# Substitutions in a nanobody against a nuclease domain protein

The starting design is a nanobody that rests its CDR2 and CDR3 loops on the strands of its target, a Phage-Barnase-EndoU-ColicinE5/D-RelE like nuclease 2 domain-containing protein. CDR2 lies over a largely hydrophobic patch, while CDR3 runs along a strand, making backbone hydrogen bonds. All structures and binding outcomes here are computed, not measured.

Target: MELEEPVLKILRKKYQPSSFIETHCNRYDMAFKTDKEGDAIVLVLGRKDDTGHIKGERFTRRLRQMANGRIVKEYWEHKGKAS

Starting design: EVQLVESGGGLVQPGGSLRLSCAASGRTFSIAFMAWYRQAPGKGRELVAGIFSFGLTIYADSVKGRFTISRDNAKNTLYLQMNSLRPEDTAVYYCVAGLRGGGSIKVYNPADAPYWGQGTLVTVSS

In silico complex, binder last:
């Protein structure tokens, strides 16, 4: 499962460090945490059900070294369902 | 209007385990996050672990893999299972909570939590 661009734009912003953020994007509810630099590092993306509870999928920000060994590429890895 | 009461602290040998509990009362349905902080003698408060309403958790690097935070919503109780305890884990442990805010983007920093418990002492010593 890949994240849609509107969600990625929200995640790329700088936020208050060491915090939990709750927001929404189109039809999705988003919860994520930030590291000491204010960058989003773990996301739960989901939708509220009829009872108001949120079912979501967990994603973790990863850095991948490109083939040239010097460029770091950011991506979000799907880690399964959040509990 | 949220009250937090910690329990489960005590004296334990290195390598031992303890389970801390934090009973929440009052406007518990409005709680957006809960966390554990600790303060060792002569040091500042530091975040140990936190849990957000979506099951999102955070752990200090020093406790990762040894401590597990959890919450029982039916009992309005937060837990911290502490395994493989070390002398450097000796501290007063505080339960903290914050209420759900307004607005389209809600930001919760556990360090700014408005509700703090009284603390429970954990001593890890031979």
């Amino acid at each position: 499962m890949e994240l849609e661009e509107p969600v990625l734009k929200i995640l790329r912003k700088k936020y208050q460090p060491s915090s939990f953020i709750e927001t929404h994007c189109n039809r999705y509810d988003m919860a994520f945490k930030t590291d000491k630099e204010g960058d989003a590092i773990v996301l739960v993306l989901g939708r509220k059900d009829d009872t108001g509870h949120i079912k979501g999928e967990r994603f973790t920000r990863r850095l991948r070294q490109m083939a040239n060994g010097r460029i770091v590429k950011e991506y979000w890895e799907h880690k399964g369902k959040a509990s | 209007e949220v009250q937090l009461v910690e329990s489960g602290g005590g004296l334990v040998q290195p390598g031992g385990s303890l389970r801390l509990s934090c009973a929440a009362s009052g406007r518990t349905f409005s709680i957006a996050f809960m966390a554990w902080y600790r303060q060792a003698p002569g040091k500042g408060r530091e975040l140990v672990a936190g849990i957000f309403s979506f099951g999102l958790t955070i752990y200090a690097d020093s406790v990762k893999g040894r401590f597990t935070i959890s919450r029982d919503n039916a009992k309005n109780t937060l837990y911290l299972q502490m395994n493989s305890l070390r002398p450097e884990d000796t501290a007063v442990y505080y339960c903290v909570a914050g209420l759900r805010g307004g607005g389209s983007i809600k930001v919760y920093n556990p360090a700014d939590a408005p509700y703090w418990g009284q603390g429970t002492l954990v001593t890890v010593s031979s």

Numbering is sequential along each chain, not by an antibody scheme. Residues belong to the binder unless marked as the target's.

## Trial 1: L56→V

L56 in CDR2 packs against target F20, A31, F32, V42 and V44. Does valine make a better or a worse binder?

Result: A far worse binder, by prediction. No reliable pose emerges. The shorter valine probably cannot fill this hydrophobic patch.

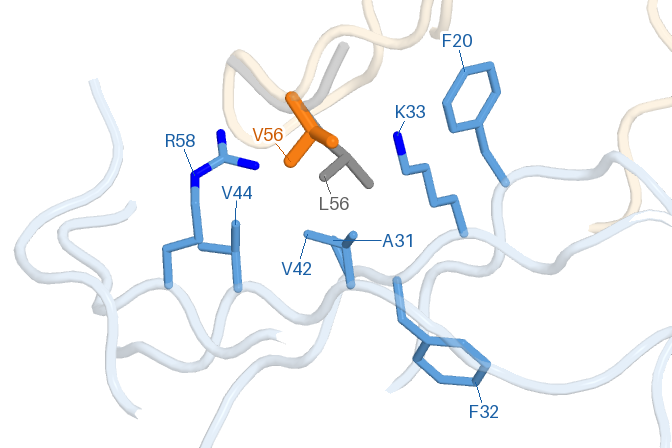
L56→V overlaid on the earlier pose near target F20, A31 and V44, with the old side chain gray, the new one orange and target residues blue. The close-ups each come from a single predicted structure, whose polar contacts are dashed; the text counts only contacts that most of the models share.

## Trial 2: I105→E

I105 in CDR3 only brushes target I21, E22 and T23. Does binding go down with glutamate?

Result: Yes, predicted binding drops sharply. The variant cannot be placed with confidence. A negative charge beside target E22 may be repelled.

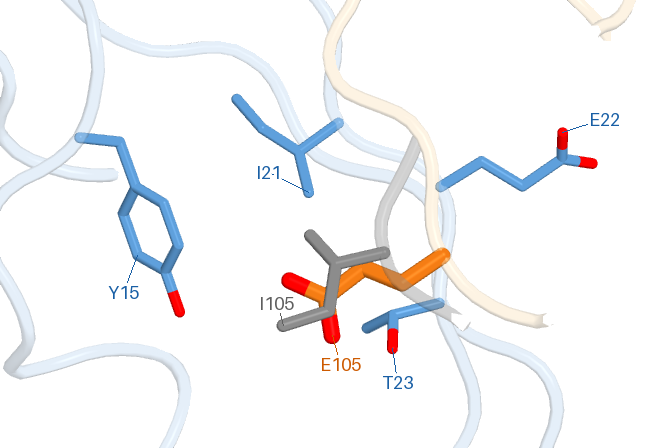
I105→E overlaid on the earlier pose near target Y15, I21, E22 and T23.

## Trial 3: S104→D

S104 in CDR3 makes a backbone hydrogen bond to target T23. Is aspartate a downgrade from the baseline, the best design so far?

Result: No, it is predicted to be a lateral move. The bond persists, plausibly because it relies on the backbone. The starting design remains the baseline.

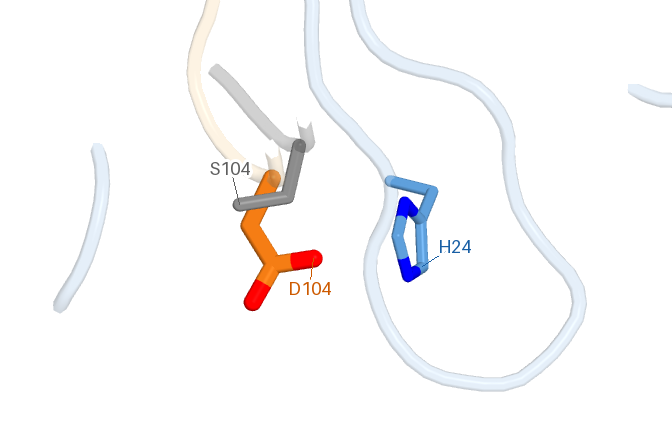
S104→D beside target H24.

## Trial 4: F54→L

F54 in CDR2 rests on target A31, V44 and I54. Is a leucine variant at least as good as the baseline?

Result: Yes, and it surpasses it in the prediction. Leucine keeps those contacts and adds target D29 and M30, perhaps fitting more easily than a rigid ring. F54→L joins the baseline.

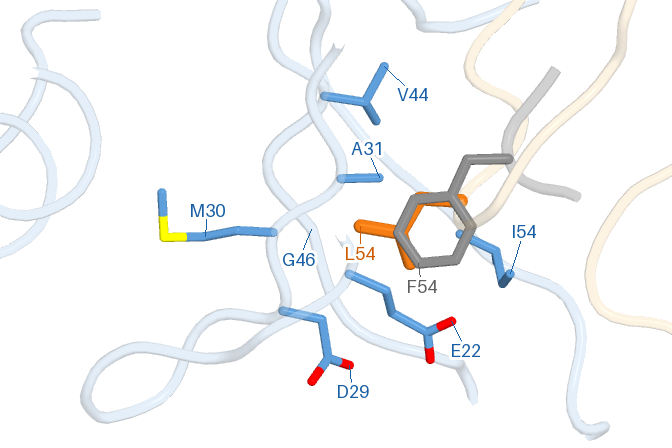
F54→L among target D29, M30, A31, V44 and I54.

## Trial 5: I58→N

I58 in CDR2 lies against target F20 and K33. Is asparagine beneficial, detrimental or neutral?

Result: Detrimental to predicted binding. Asparagine keeps both contacts and hydrogen-bonds to target K33, but binder T57 loses a backbone bond to target R58. The new polar bond may not repay the loss of hydrophobic surface.

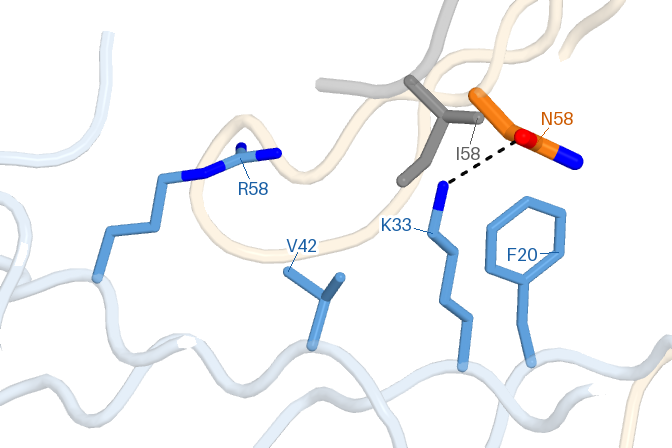
I58→N near target F20, K33, V42 and R58.

## Trial 6: S104→V

S104 holds target T23 through a backbone hydrogen bond. Does valine improve or worsen the binder?

Result: It worsens predicted binding. That bond survives, while the one from binder T57 to target R58 disappears. Since aspartate is tolerated, this position may prefer a polar side chain.

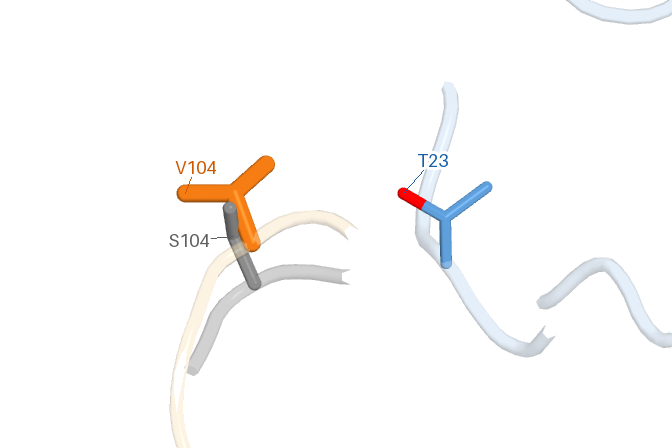
S104→V beside target T23.

## Trial 7: F52→N

F52 in CDR2 packs against target F20. Does binding fall with asparagine?

Result: Yes, computed binding falls steeply. Asparagine still touches target F20, but nearby contacts rearrange: binder F33 reaches that ring, and binder S53 loses its hydrogen bond to target E22. A small amide is probably a poor replacement for aromatic packing.

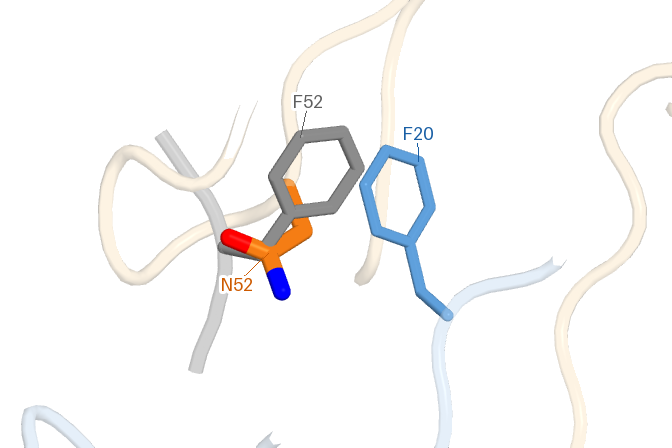
F52→N beside target F20.

## Trial 8: G55→D

G55 in CDR2 grazes target A82 and S83. Should aspartate be considered a downgrade?

Result: No, a predicted upgrade. The pose shifts, and aspartate packs against target R58, A82 and S83, forming a salt bridge with the arginine and a hydrogen bond to the serine's backbone. These gains likely outweigh losses such as the bond from binder S53 to target E22. G55→D joins the baseline.

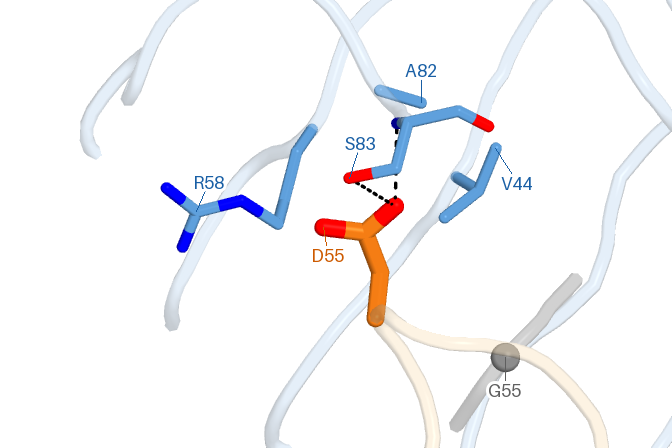
G55→D near target R58, A82 and S83, with the old binder overlaid on the new pose.

## Trial 9: F52→N

In the shifted pose, F52 contacts target F20, E22 and A31. Does asparagine at least match this baseline?

Result: No, it falls far short in the prediction. Of those contacts, only target F20 remains, and binder D55 loses its salt bridge. The ring may help position the rest of CDR2.

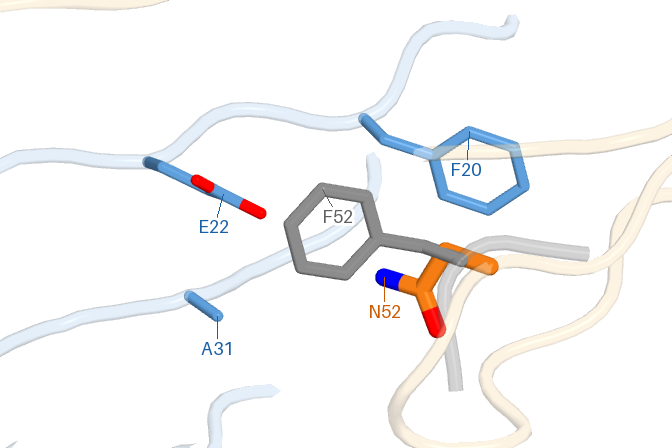
F52→N near target F20, E22 and A31.

## Trial 10: D112→H

D112 in CDR3 makes marginal contact with target Q16. Which label suits histidine: beneficial, detrimental or neutral?

Result: Neutral, as modelled. Histidine finds no lasting partner, suggesting a peripheral position, although binder Y108 gains packing against target E22. The baseline keeps D112.

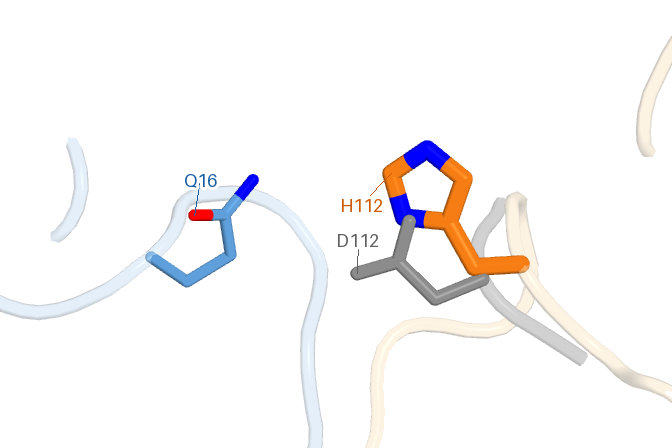
D112→H near target Q16.

## Trial 11: K106→H

K106 in CDR3 packs against target E22 and pairs with its backbone, close to the like charge of target K48. Does histidine give a better or a worse binder?

Result: A much worse one, by prediction. The backbone bond holds, but the packing is lost and the pose shifts. The ring may fit poorly along this strand, outweighing any relief from repulsion.

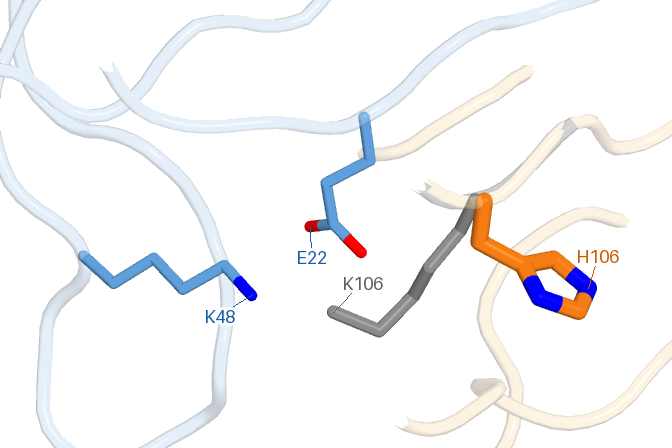
K106→H near target E22 and K48.

## Trial 12: D55→T

D55 forms a salt bridge with target R58 and contacts target A82 and S83. Does binding go down with threonine?

Result: Yes, predicted binding goes down. Threonine makes only a backbone hydrogen bond to target R58. Together with the glycine comparison, this suggests that the carboxylate matters.

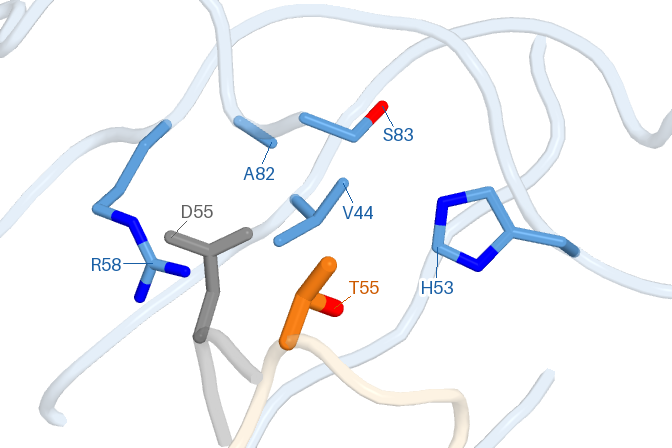
D55→T near target R58, A82 and S83.

## Trial 13: P110→Q

P110 in CDR3 now lightly touches target S18, S19 and F20. Is glutamine a downgrade?

Result: Yes, a large predicted downgrade. Glutamine makes no stable target contact. Losing such light contacts hardly explains the drop, so proline's rigidity may be shaping the loop.

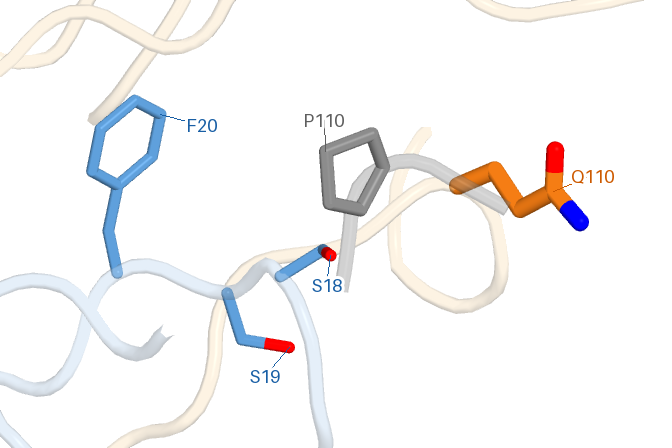
P110→Q near target S18, S19 and F20.

## Trial 14: I58→L

I58 now sits against target S18, S19 and F20. Does leucine meet the bar set by the baseline?

Result: Yes, it is predicted to roughly match it. Leucine contacts target S18, F20 and K33, apparently supplying the hydrophobic surface that asparagine lacks. The baseline keeps I58.

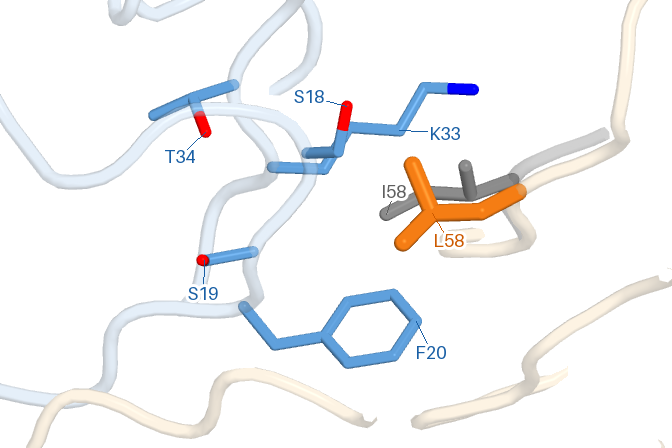
I58→L near target S18, S19, F20 and K33.

## Trial 15: K106→V

K106 lies against target E22, bonded backbone to backbone, with target K48 nearby. Is valine beneficial, detrimental or neutral?

Result: Beneficial, as computed. The backbone bond stays, the like-charge pairing goes, and binder I105 gains packing against target I21. Histidine is also mostly uncharged, so valine's compact shape and preference for strands probably contribute. K106→V joins the baseline.

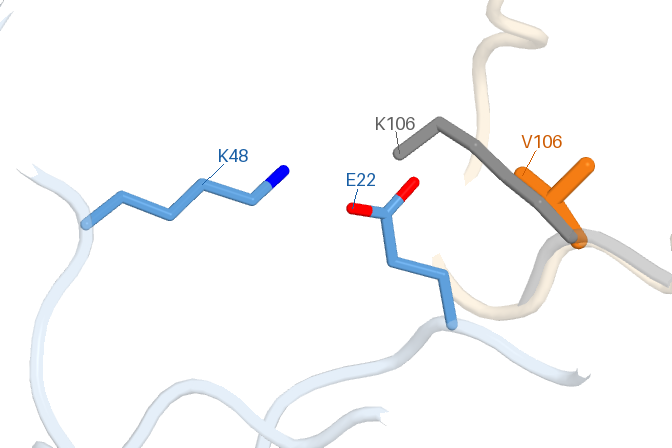
K106→V near target E22 and K48.

## Trial 16: F52→N

With V106 in place, F52 still contacts target F20, E22 and A31. Does asparagine make this binder better or worse?

Result: Far worse in the prediction. Asparagine reaches only target F20, and binder D55 again loses its salt bridge. The CDR3 substitution apparently cannot compensate for the missing ring.

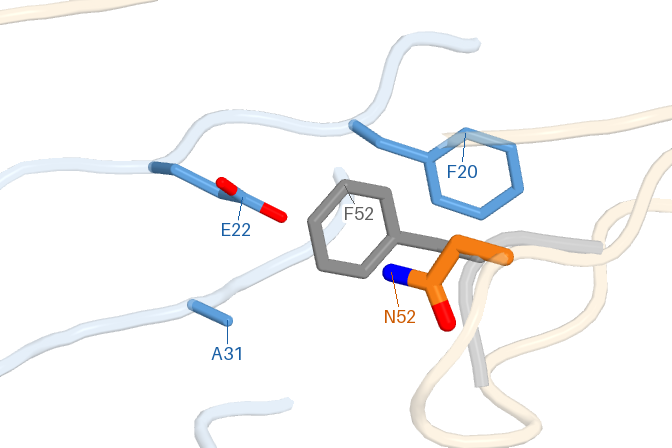
F52→N beside target F20, E22 and A31.

## Trial 17: L56→Y

L56 nestles among target F20, A31, F32, K33, V42 and V44. Does binding decline with tyrosine?

Result: Yes, modelled binding declines greatly. No dependable pose is found. Tyrosine is probably too bulky or polar for a site where valine seems too short.

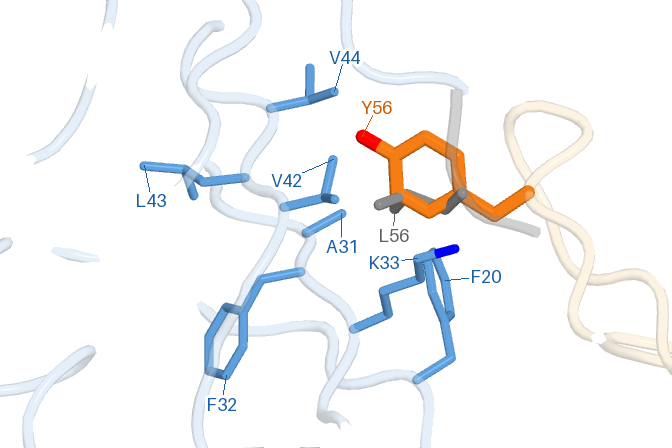
L56→Y among target F20, A31, F32, K33, V42 and V44.

## Trial 18: G50→I

G50 in CDR2 scarcely reaches target F20. Should isoleucine count as a downgrade?

Result: Yes, a predicted downgrade. Isoleucine packs against that ring, but the pose shifts. Despite some new contacts, binder F33 leaves target F20 and binder D55 stops packing against target R58. The added bulk likely displaces its neighbours.

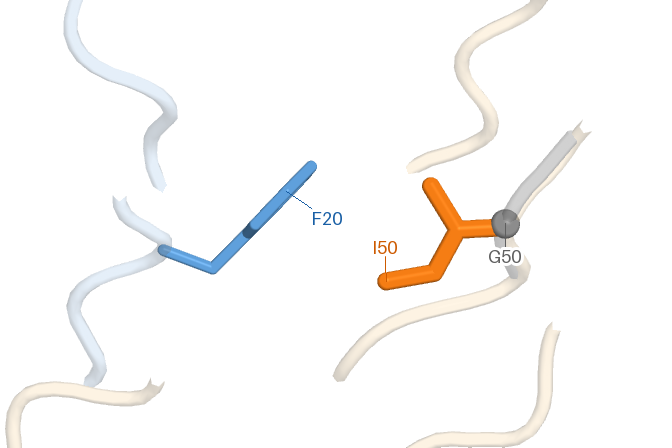
G50→I beside target F20, with the old binder overlaid on the new pose.

## Trial 19: F52→V

F52 spans target F20, E22 and A31. Is a valine variant at least as good as the baseline?

Result: No, its predicted binding falls far short. Valine touches only target F20, and binder F33, D55 and I58 each lose some packing. Hydrophobicity alone seems insufficient without the ring's size and shape.

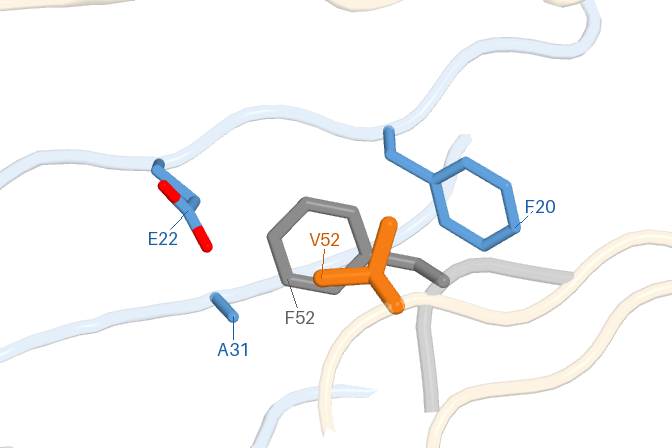
F52→V near target F20, E22 and A31.

## The final design: F54→L/G55→D/K106→V

The best design carries these three substitutions. It is predicted to bind far better than the start, with a confidently modelled interface.

Final design: EVQLVESGGGLVQPGGSLRLSCAASGRTFSIAFMAWYRQAPGKGRELVAGIFSLDLTIYADSVKGRFTISRDNAKNTLYLQMNSLRPEDTAVYYCVAGLRGGGSIVVYNPADAPYWGQGTLVTVSS

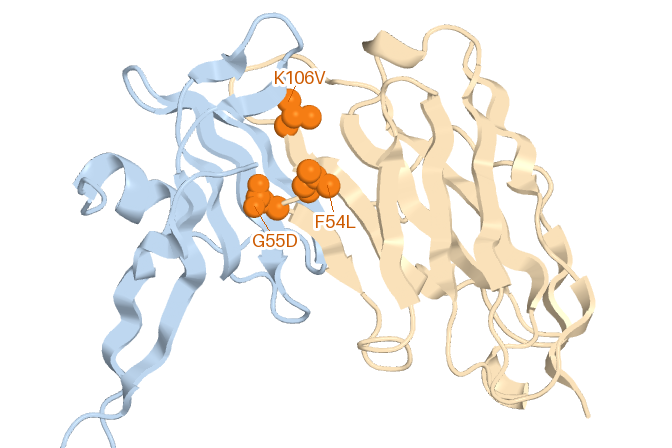
The final complex, with the target pale blue, the binder pale orange and the side chains of F54→L/G55→D/K106→V as orange spheres.

## What this target wants from a binder

The predictions favor close hydrophobic packing around target F20, supplied by binder F33, F52, L56, I58 and Y108. Among the residues tried, position 52 needs phenylalanine and position 56 needs leucine, while 58 accepts isoleucine or leucine. Leucine is preferred to phenylalanine at 54, although it ends up against target S83, away from its earlier partners.

Around this core, they favor aspartate at 55, paired with target R58. Framework D61 also forms a salt bridge with target K36, though no trial tests it. CDR3 follows the target strand through backbone bonds from binder 104, 106 and 108 to target T23, E22 and F20, respectively. It does best with a small polar residue at 104, isoleucine at 105, valine at 106 and proline at 110.

The predictions argue against adding bulk at 50, removing the ring at 52, resizing 56, or placing a polar amide at 58, a negative charge at 105 or histidine at 106. Light contact does not make a position free to change: binder D112 tolerates its substitution, but those at I105 and P110 carry large predicted costs.